# Mutating a nanobody against a bacterial DUF5619 protein

The target is a bacterial DUF5619 domain-containing protein: MTLYHIHLVMARNKEFPEGNVHRGYDIHAPLDADGHLDKAAWEKSPSSSTVMRFWDGERSALGYLVHHPKGGWAFDYDPADADDDETGFRLSSHIFKQGEYISIRDHGEDELHTFVIDAVTQVN

The starting binder is a nanobody: EVQLVESGGGLVQPGGSLTLSCAASGSTSGINIMAWYRQAPGKKRELVAGITIEGIPFYMDSVKGRFTISRDNAKNSVYLQMNSLRAEDTAVYYCAARHLDDSGSNSFYWGQGTLVTVSS

A model of the two together, with the target as the first chain:
């Protein structure tokens, strides 16, 4: 399966008017020919799709990109702490391309953050 | 079930090096992410580094350039090479493994920990 590295960095916001390259995500996931998350490829090997949240030490976490039938795509860091999981707003229809914006809801903080796709690179 | 056993901890001078090892045993098929966490006295356990079954490493900013994670899938083992050690790296280091099965359920396994002390 063809895996892509997707690097997200925090977009401009009130707290960080220039954005913040030290807050974001490194995602490894299958993309289809149109640049969408490839659910069929994911279903064949769910454990191959990973996410690392980098967020100033304590909030950094390593987990899986998972698909829920009724809830869409989510980042699953620690199964014992479901409140730390995050969901991607409309990720199923999103085209993963450099310069595009993605919003992610931090379930534990109940806050929506916006990120810019800094890079999309085929890794295999 | 999965069992994780760490080794390689000890006392080292600032600027020194150590290699931590962790071996997984038991039902190890399906372990895809292996990681090192650490916990200093009075602090929360924090992620240090992780590595996927494909060999893709992740590092916290505080250890980038000093620590290198690697794995040997044939031995179900993960290693942490720690160079340029500082007093702030003193902690109990824990091996961790993430397992994701075909149904989307995942499990998180911890080792017993190995103490690293950086002191002159």
């Amino acid at each position: 399966m063809t895996l892509y590295h997707i690097h997200l960095v925090m977009a401009r916001n009130k707290e960080f008017p220039e954005g913040n390259v030290h807050r974001g995500y490194d995602i490894h996931a299958p993309l289809d020919a149109d640049g969408h998350l490839d659910k069929a490829a994911w279903e064949k090997s769910p454990s191959s799709s990973t996410v690392m949240r980098f967020w100033d030490g304590e909030r950094s976490a390593l987990g899986y990109l998972v698909h829920h039938p009724k809830g869409g795509w989510a980042f699953d860091y620690d199964p014992a702490d479901a409140d730390d999981d995050e969901t991607g707003f409309r990720l199923s229809s999103h085209i993963f391309k450099q310069g595009e914006y993605i919003s992610i809801r931090d379930h534990g903080e109940d806050e929506l953050h916006t990120f810019v796709i800094d890079a999309v690179t085929q890794v295999n | 079930e999965v069992q994780l056993v760490e080794s390689g901890g000890g006392l080292v001078q600032p600027g020194g090096s150590l290699t931590l090892s962790c071996a997984a045993s038991g039902s190890t098929s399906g372990i895809n992410i292996m990681a090192w966490y650490r916990q200093a006295p009075g602090k929360k356990r924090e992620l240090v580094a992780g590595i996927t079954i494909e060999g893709i490493p992740f590092y916290m900013d505080s250890v980038k350039g000093r620590f290198t994670i690697s794995r040997d899938n044939a031995k179900n083992s993960v290693y942490l090479q720690m160079n340029s050690l500082r007093a702030e790296d003193t902690a109990v280091y824990y091996c961790a493994a993430r397992h994701l099965d075909d149904s989307g359920s995942n499990s998180f396994y911890w080792g017993q920990g190995t103490l690293v002390t950086v002191s002159s």

Residues are numbered sequentially along each chain, not by an antibody scheme. Every structure and binding outcome here comes from computation rather than experiment.

The site spans target strands carrying His28, Thr50, Met52, Leu62, Tyr64 and Asp76, a helical turn from Pro46 to Ser48, and neighbouring loops. The binder's CDR1 and CDR3 converge on target Tyr64, while CDR2 lies across His28, Thr50 and Met52. Each candidate is made from, and compared with, the best design so far.

## Glutamate in place of Phe58

Glutamate in place of CDR2's Phe58 is predicted to be neutral. The ring rests against target His28, Met52 and Leu62. Glutamate loses Leu62 and brings its negative charge near target Asp26. Both changes look unfavourable, so the contacts do not explain the tolerance. Phe58 stays.

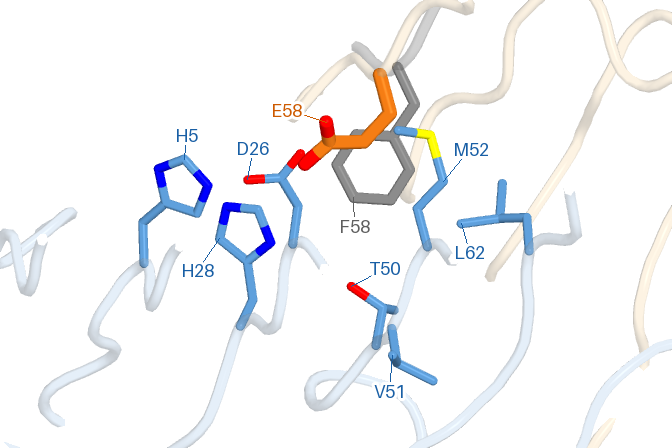
Glutamate (orange) in place of Phe58 (gray), with target residues including Asp26, His28, Met52 and Leu62 in blue. These views use one predicted model apiece and draw its polar contacts as dashes; some don't hold up in repeat predictions, and the text doesn't count them.

## Glutamine in place of Ile33, threonine in place of Ile56

Glutamine at 33 with threonine at 56 is predicted to be deleterious. CDR1's Ile33 sits against target Thr50, Leu62, Gly63 and Tyr64, while CDR2's Ile56 meets target His28. The candidate cannot be placed reliably. Lost hydrophobic packing is a plausible cause, but neither mutation is tested alone.

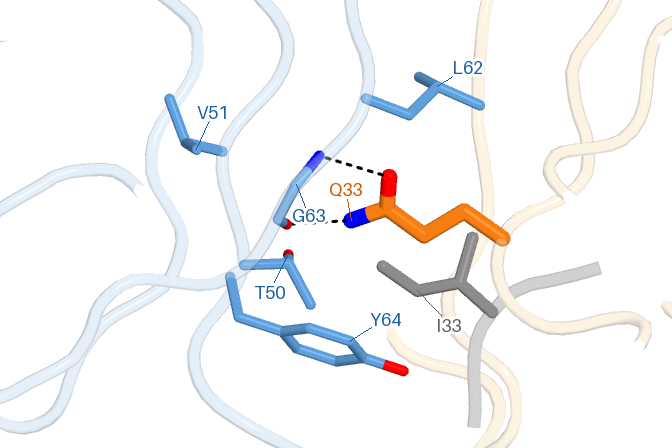
Glutamine in place of Ile33, near target Thr50, Leu62 and Tyr64.

## Isoleucine in place of Leu100

The prediction for isoleucine at CDR3 position 100 is deleterious. Leucine nestles against target Pro46, Ser47 and Tyr64, whereas its isomer yields no dependable complex. Both are hydrophobic, so shape probably matters: isoleucine branches closer to the backbone.

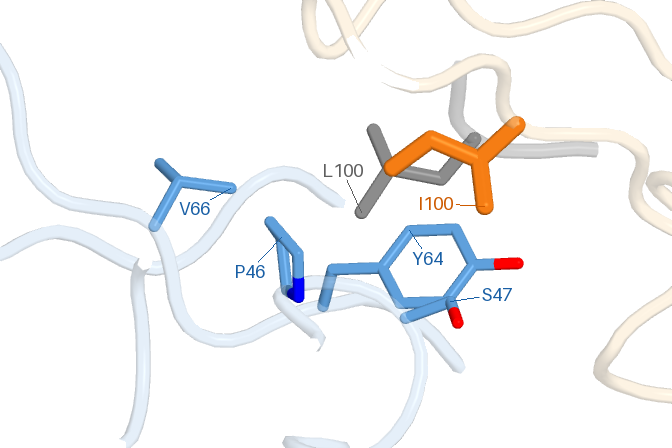
Isoleucine in place of Leu100, near target Pro46, Ser47 and Tyr64.

## Phenylalanine in place of Gly50, asparagine in place of Arg98

Together, phenylalanine at 50 and asparagine at 98 are predicted to be deleterious, and the binder's placement becomes uncertain. CDR3's Arg98 forms a salt bridge with target Asp76 and hydrogen bonds to the target backbone, while CDR2's Gly50 only grazes target Leu62. Asparagine may be too short, or the new ring may crowd the interface.

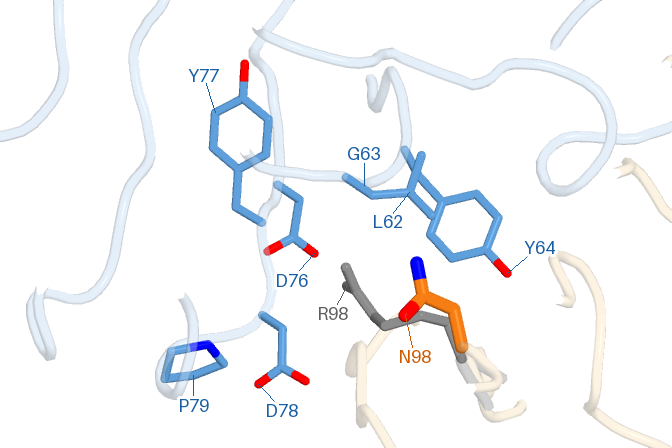
Asparagine in place of Arg98, near target Leu62, Tyr64, Asp76 and Tyr77.

## Methionine in place of Arg98, tyrosine in place of Phe108

Methionine at 98 with tyrosine at 108, both in CDR3, is predicted to be strongly beneficial. Met98 gives up arginine's salt bridge and lies along target Leu62, Gly63 and Tyr64, keeping the backbone hydrogen bond to Tyr64. Phe108 only brushes target Tyr77 and Pro79, whereas tyrosine settles against target Asp78.

A flexible, nonpolar chain may suit the target's leucine and aromatic ring, although the gain cannot be assigned to either mutation. Both are carried forward.

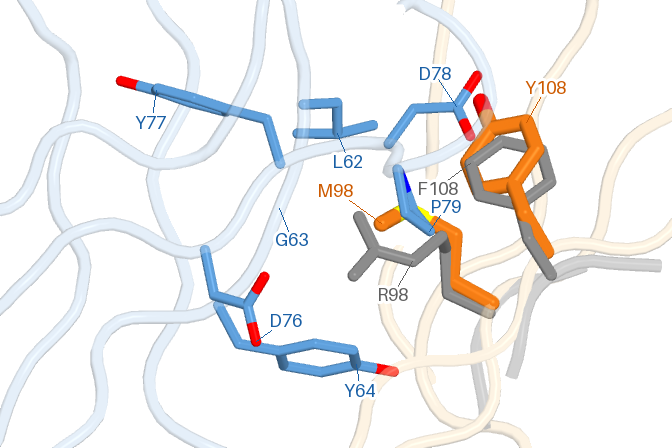
Methionine in place of Arg98 and tyrosine in place of Phe108, near target Leu62, Tyr64 and Asp78.

## Aspartate in place of Met98

Aspartate at 98 is predicted to be strongly deleterious. It touches and hydrogen bonds to target Tyr64 but loses methionine's contacts with target Leu62 and Gly63. Binder Leu100 also leaves target Pro46. A short, charged group probably sheds water here for too little return.

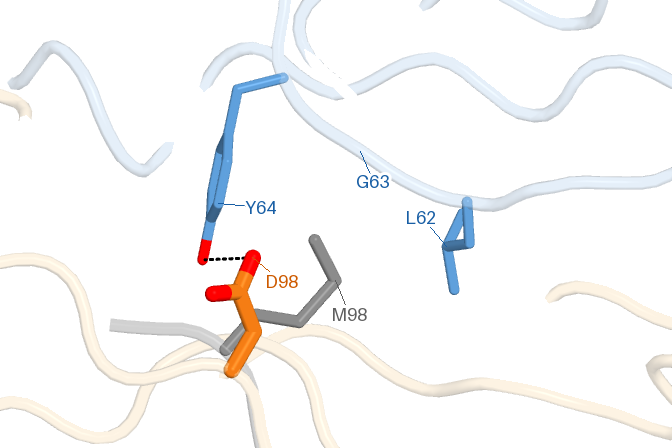
Aspartate in place of Met98, near target Leu62, Gly63 and Tyr64.

## Leucine in place of Tyr59, lysine in place of Leu100

A deleterious effect is predicted for leucine at 59 with lysine at 100. CDR2 position 59 hardly reaches target Met52 either way. Lysine gains a salt bridge with target Asp76 and keeps Tyr64, but abandons Pro46, Ser47 and Val66. The charge pair apparently cannot make up for the lost packing.

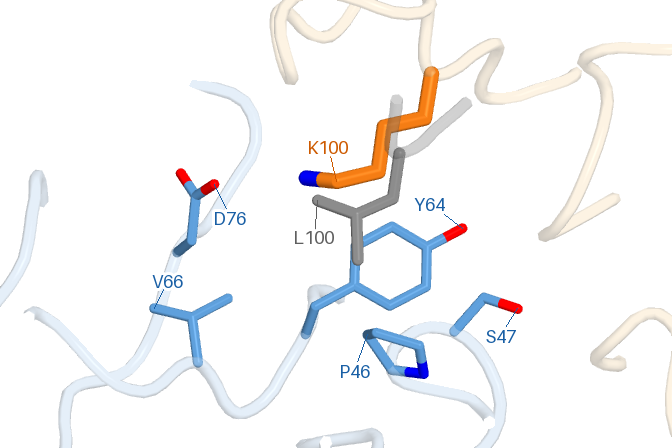
Lysine in place of Leu100, near target Pro46, Tyr64 and Asp76.

## Aspartate in place of Gly104

Aspartate at CDR3 position 104 is predicted to be neutral. Like glycine, it makes only glancing contact with target Asp76, which may explain why the added negative charge is tolerated. The best design so far keeps Gly104.

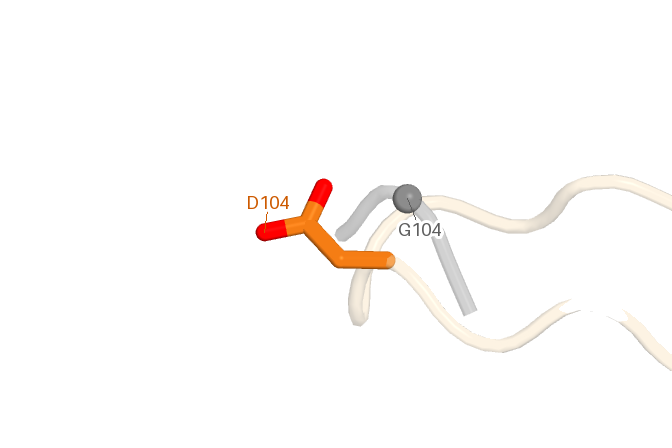
Aspartate in place of Gly104, with no target residue close enough to draw.

## Aspartate in place of Asn32

In CDR1, aspartate at 32 is predicted to be beneficial. Both side chains lie against target Ser47 and Tyr64, but asparagine hydrogen bonds to the Ser47 backbone and aspartate to Tyr64. A carboxylate is a good partner for a tyrosine hydroxyl, which may underlie the gain.

Elsewhere, binder Tyr37 and Leu47 reach target Ala61, Tyr37 bonds to the backbone of target Leu62, and binder Ile56 leaves target His28. Asp32 is carried forward.

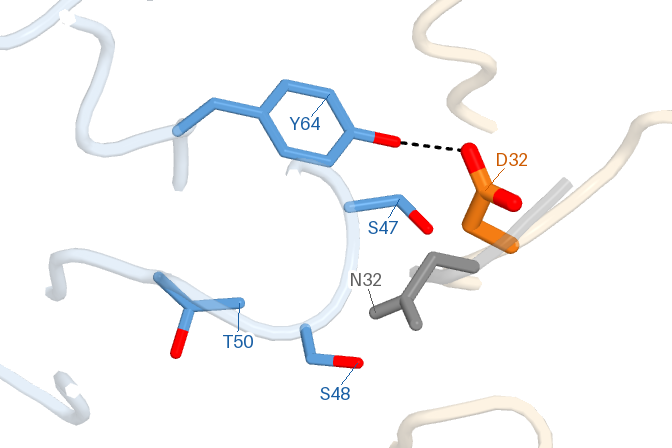
Aspartate in place of Asn32, near target Ser47 and Tyr64.

## Valine in place of both Met98 and Leu100

Valines at 98 and 100 are predicted to be strongly deleterious, giving no trustworthy model of the complex. Met98 and Leu100 share target Tyr64 and between them cover target Leu62, Pro46, Ser47 and Val66. Valine is also nonpolar but probably lacks the reach.

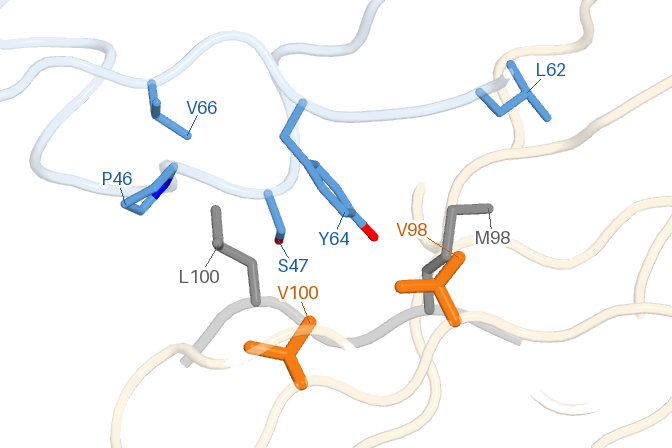
Valine in place of both Met98 and Leu100, near target Pro46, Leu62 and Tyr64.

## Serine in place of Glu54, valine in place of Met98

The candidate with serine at 54 and valine at 98 is predicted to be strongly deleterious, and its position on the target is unresolved. CDR2's Glu54 only skims target Ser48, so suspicion falls on losing methionine's fit against target Leu62 and Tyr64. Serine could still contribute.

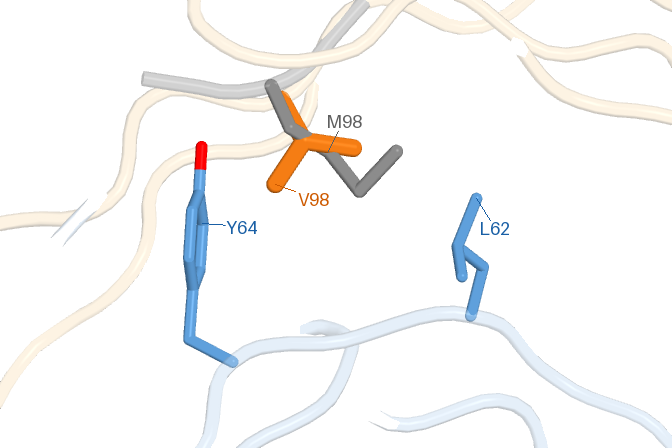
Valine in place of Met98, laid onto the earlier design's pose, near target Leu62 and Tyr64.

## Tyrosine in place of Asn106

A strongly deleterious effect is predicted for tyrosine at CDR3 position 106. Asparagine touches target Tyr64 and Pro79 and hydrogen bonds to the backbone of Tyr77, whereas tyrosine retains only Tyr64. CDR2 gains contacts while the framework loses some, suggesting that the bulky ring shifts the binder.

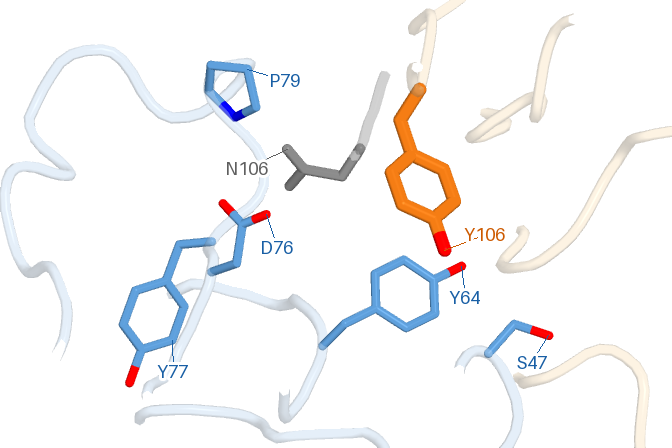
Tyrosine in place of Asn106, near target Tyr64, Tyr77 and Pro79.

## Phenylalanine in place of Tyr59, aspartate in place of Leu100

Pairing phenylalanine at 59 with aspartate at 100 is predicted to be strongly deleterious, and no reliable complex emerges. Position 59 is peripheral and loses only a hydroxyl. Aspartate is the likelier cause, since it puts a charge where leucine covers target Pro46, Tyr64 and Val66.

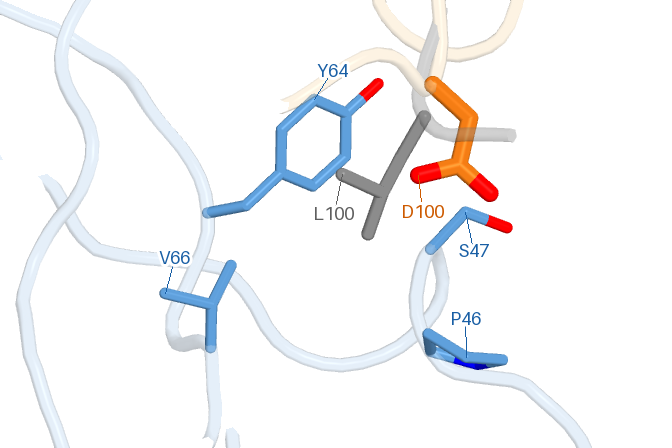
Aspartate in place of Leu100, near target Pro46, Tyr64 and Val66.

## Leucine in place of Ile33, glutamine in place of Leu100

Leucine at 33 with glutamine at 100 is predicted to be deleterious. Leu33 preserves the contacts with target Thr50, Leu62 and Tyr64. Gln100 keeps target Tyr64 but loses Pro46, Ser47 and Val66. This points to position 100, although the binder's Tyr37 and Trp110 also lose contacts.

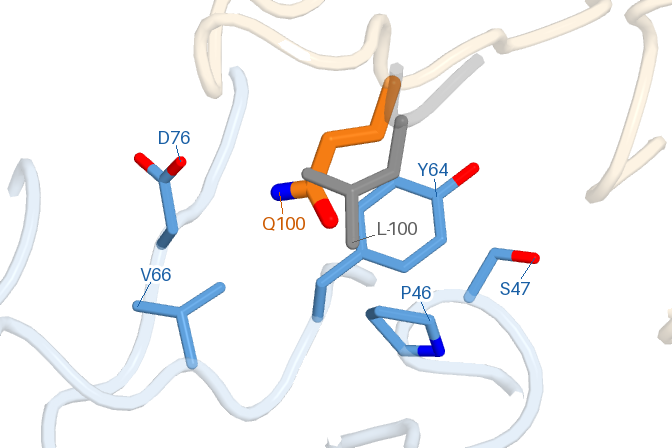
Glutamine in place of Leu100, near target Pro46, Tyr64 and Val66.

## Tyrosine in place of Phe58, arginine in place of Tyr108

Combining tyrosine at 58 with arginine at 108 is predicted to be strongly beneficial. Tyr58 keeps the ring's contacts with target His28, Met52 and Leu62 and extends to Asp26 and Thr50. It also hydrogen bonds to target His28 and to both the side chain and backbone of Thr50.

Arg108 retains the hydrogen bond to the backbone of target Leu62 and the contact with Asp78, giving up Tyr77 and Pro79. Other CDR2 residues gain contacts, while binder Tyr37 and Leu47 leave target Ala61. The new hydroxyl is an attractive explanation, but its effect is not isolated. Both mutations are carried forward.

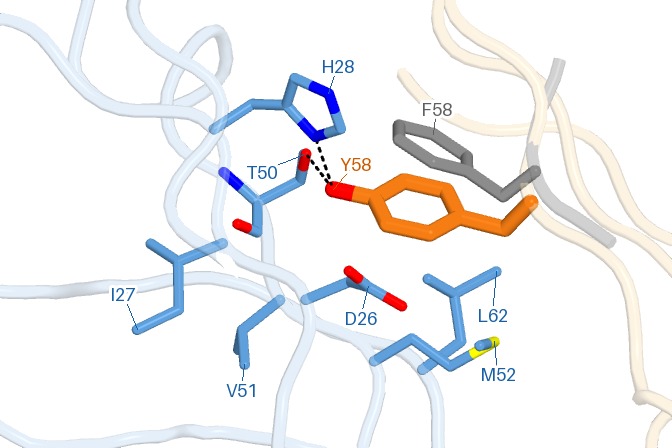
Tyrosine in place of Phe58, near target Asp26, His28, Thr50 and Met52.

## Methionine in place of Asp32, leucine in place of Tyr59

Methionine at 32 with leucine at 59 is predicted to be deleterious. Met32 still touches target Ser47 and Tyr64 but loses the hydrogen bonds that aspartate now makes to both. Position 59 remains marginal beside target Met52, so those lost bonds are the likelier cause.

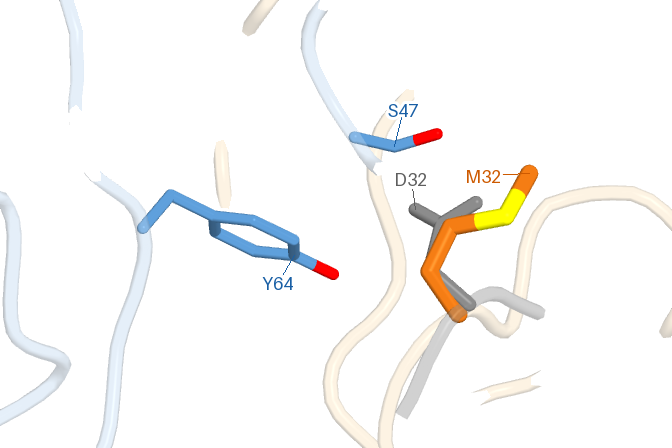
Methionine in place of Asp32, near target Ser47 and Tyr64.

## The resulting design

The best design overall has this sequence: EVQLVESGGGLVQPGGSLTLSCAASGSTSGIDIMAWYRQAPGKKRELVAGITIEGIPYYMDSVKGRFTISRDNAKNSVYLQMNSLRAEDTAVYYCAAMHLDDSGSNSRYWGQGTLVTVSS

It carries aspartate in place of Asn32, tyrosine in place of Phe58, methionine in place of Arg98 and arginine in place of Phe108. Together these are predicted to be strongly beneficial relative to the start, and the interface is modelled with confidence.

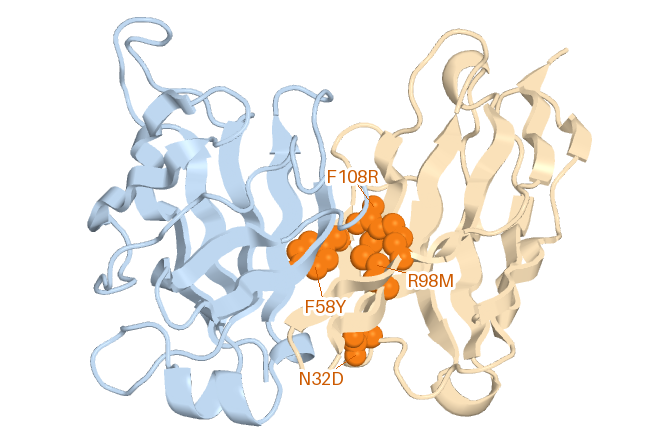
The whole final complex, with the target pale blue, the binder pale orange and side chains that differ from the start as orange spheres.

## What this target wants from a binder

The predictions favor surrounding target Tyr64 and its neighbours with well-fitted nonpolar side chains: the binder's Ile33, Met98 and Leu100. Around that core they favor small hydrogen-bonding residues, aspartate at binder position 32 and asparagine at 106. They also favor tyrosine at 58, which offers target His28 and Thr50 both a ring and a hydroxyl, together with arginine at 108 beside target Asp78.

The predictions argue against aspartate at 98, tyrosine at 106 and even so mild a change as isoleucine at 100. Paired mutations also caution, less directly, against other short residues at 98, polar or charged ones at 100 and a nonpolar one at 32. Overall, the modelled interface favors close packing and well-placed hydrogen bonds over salt bridges made at the expense of fit.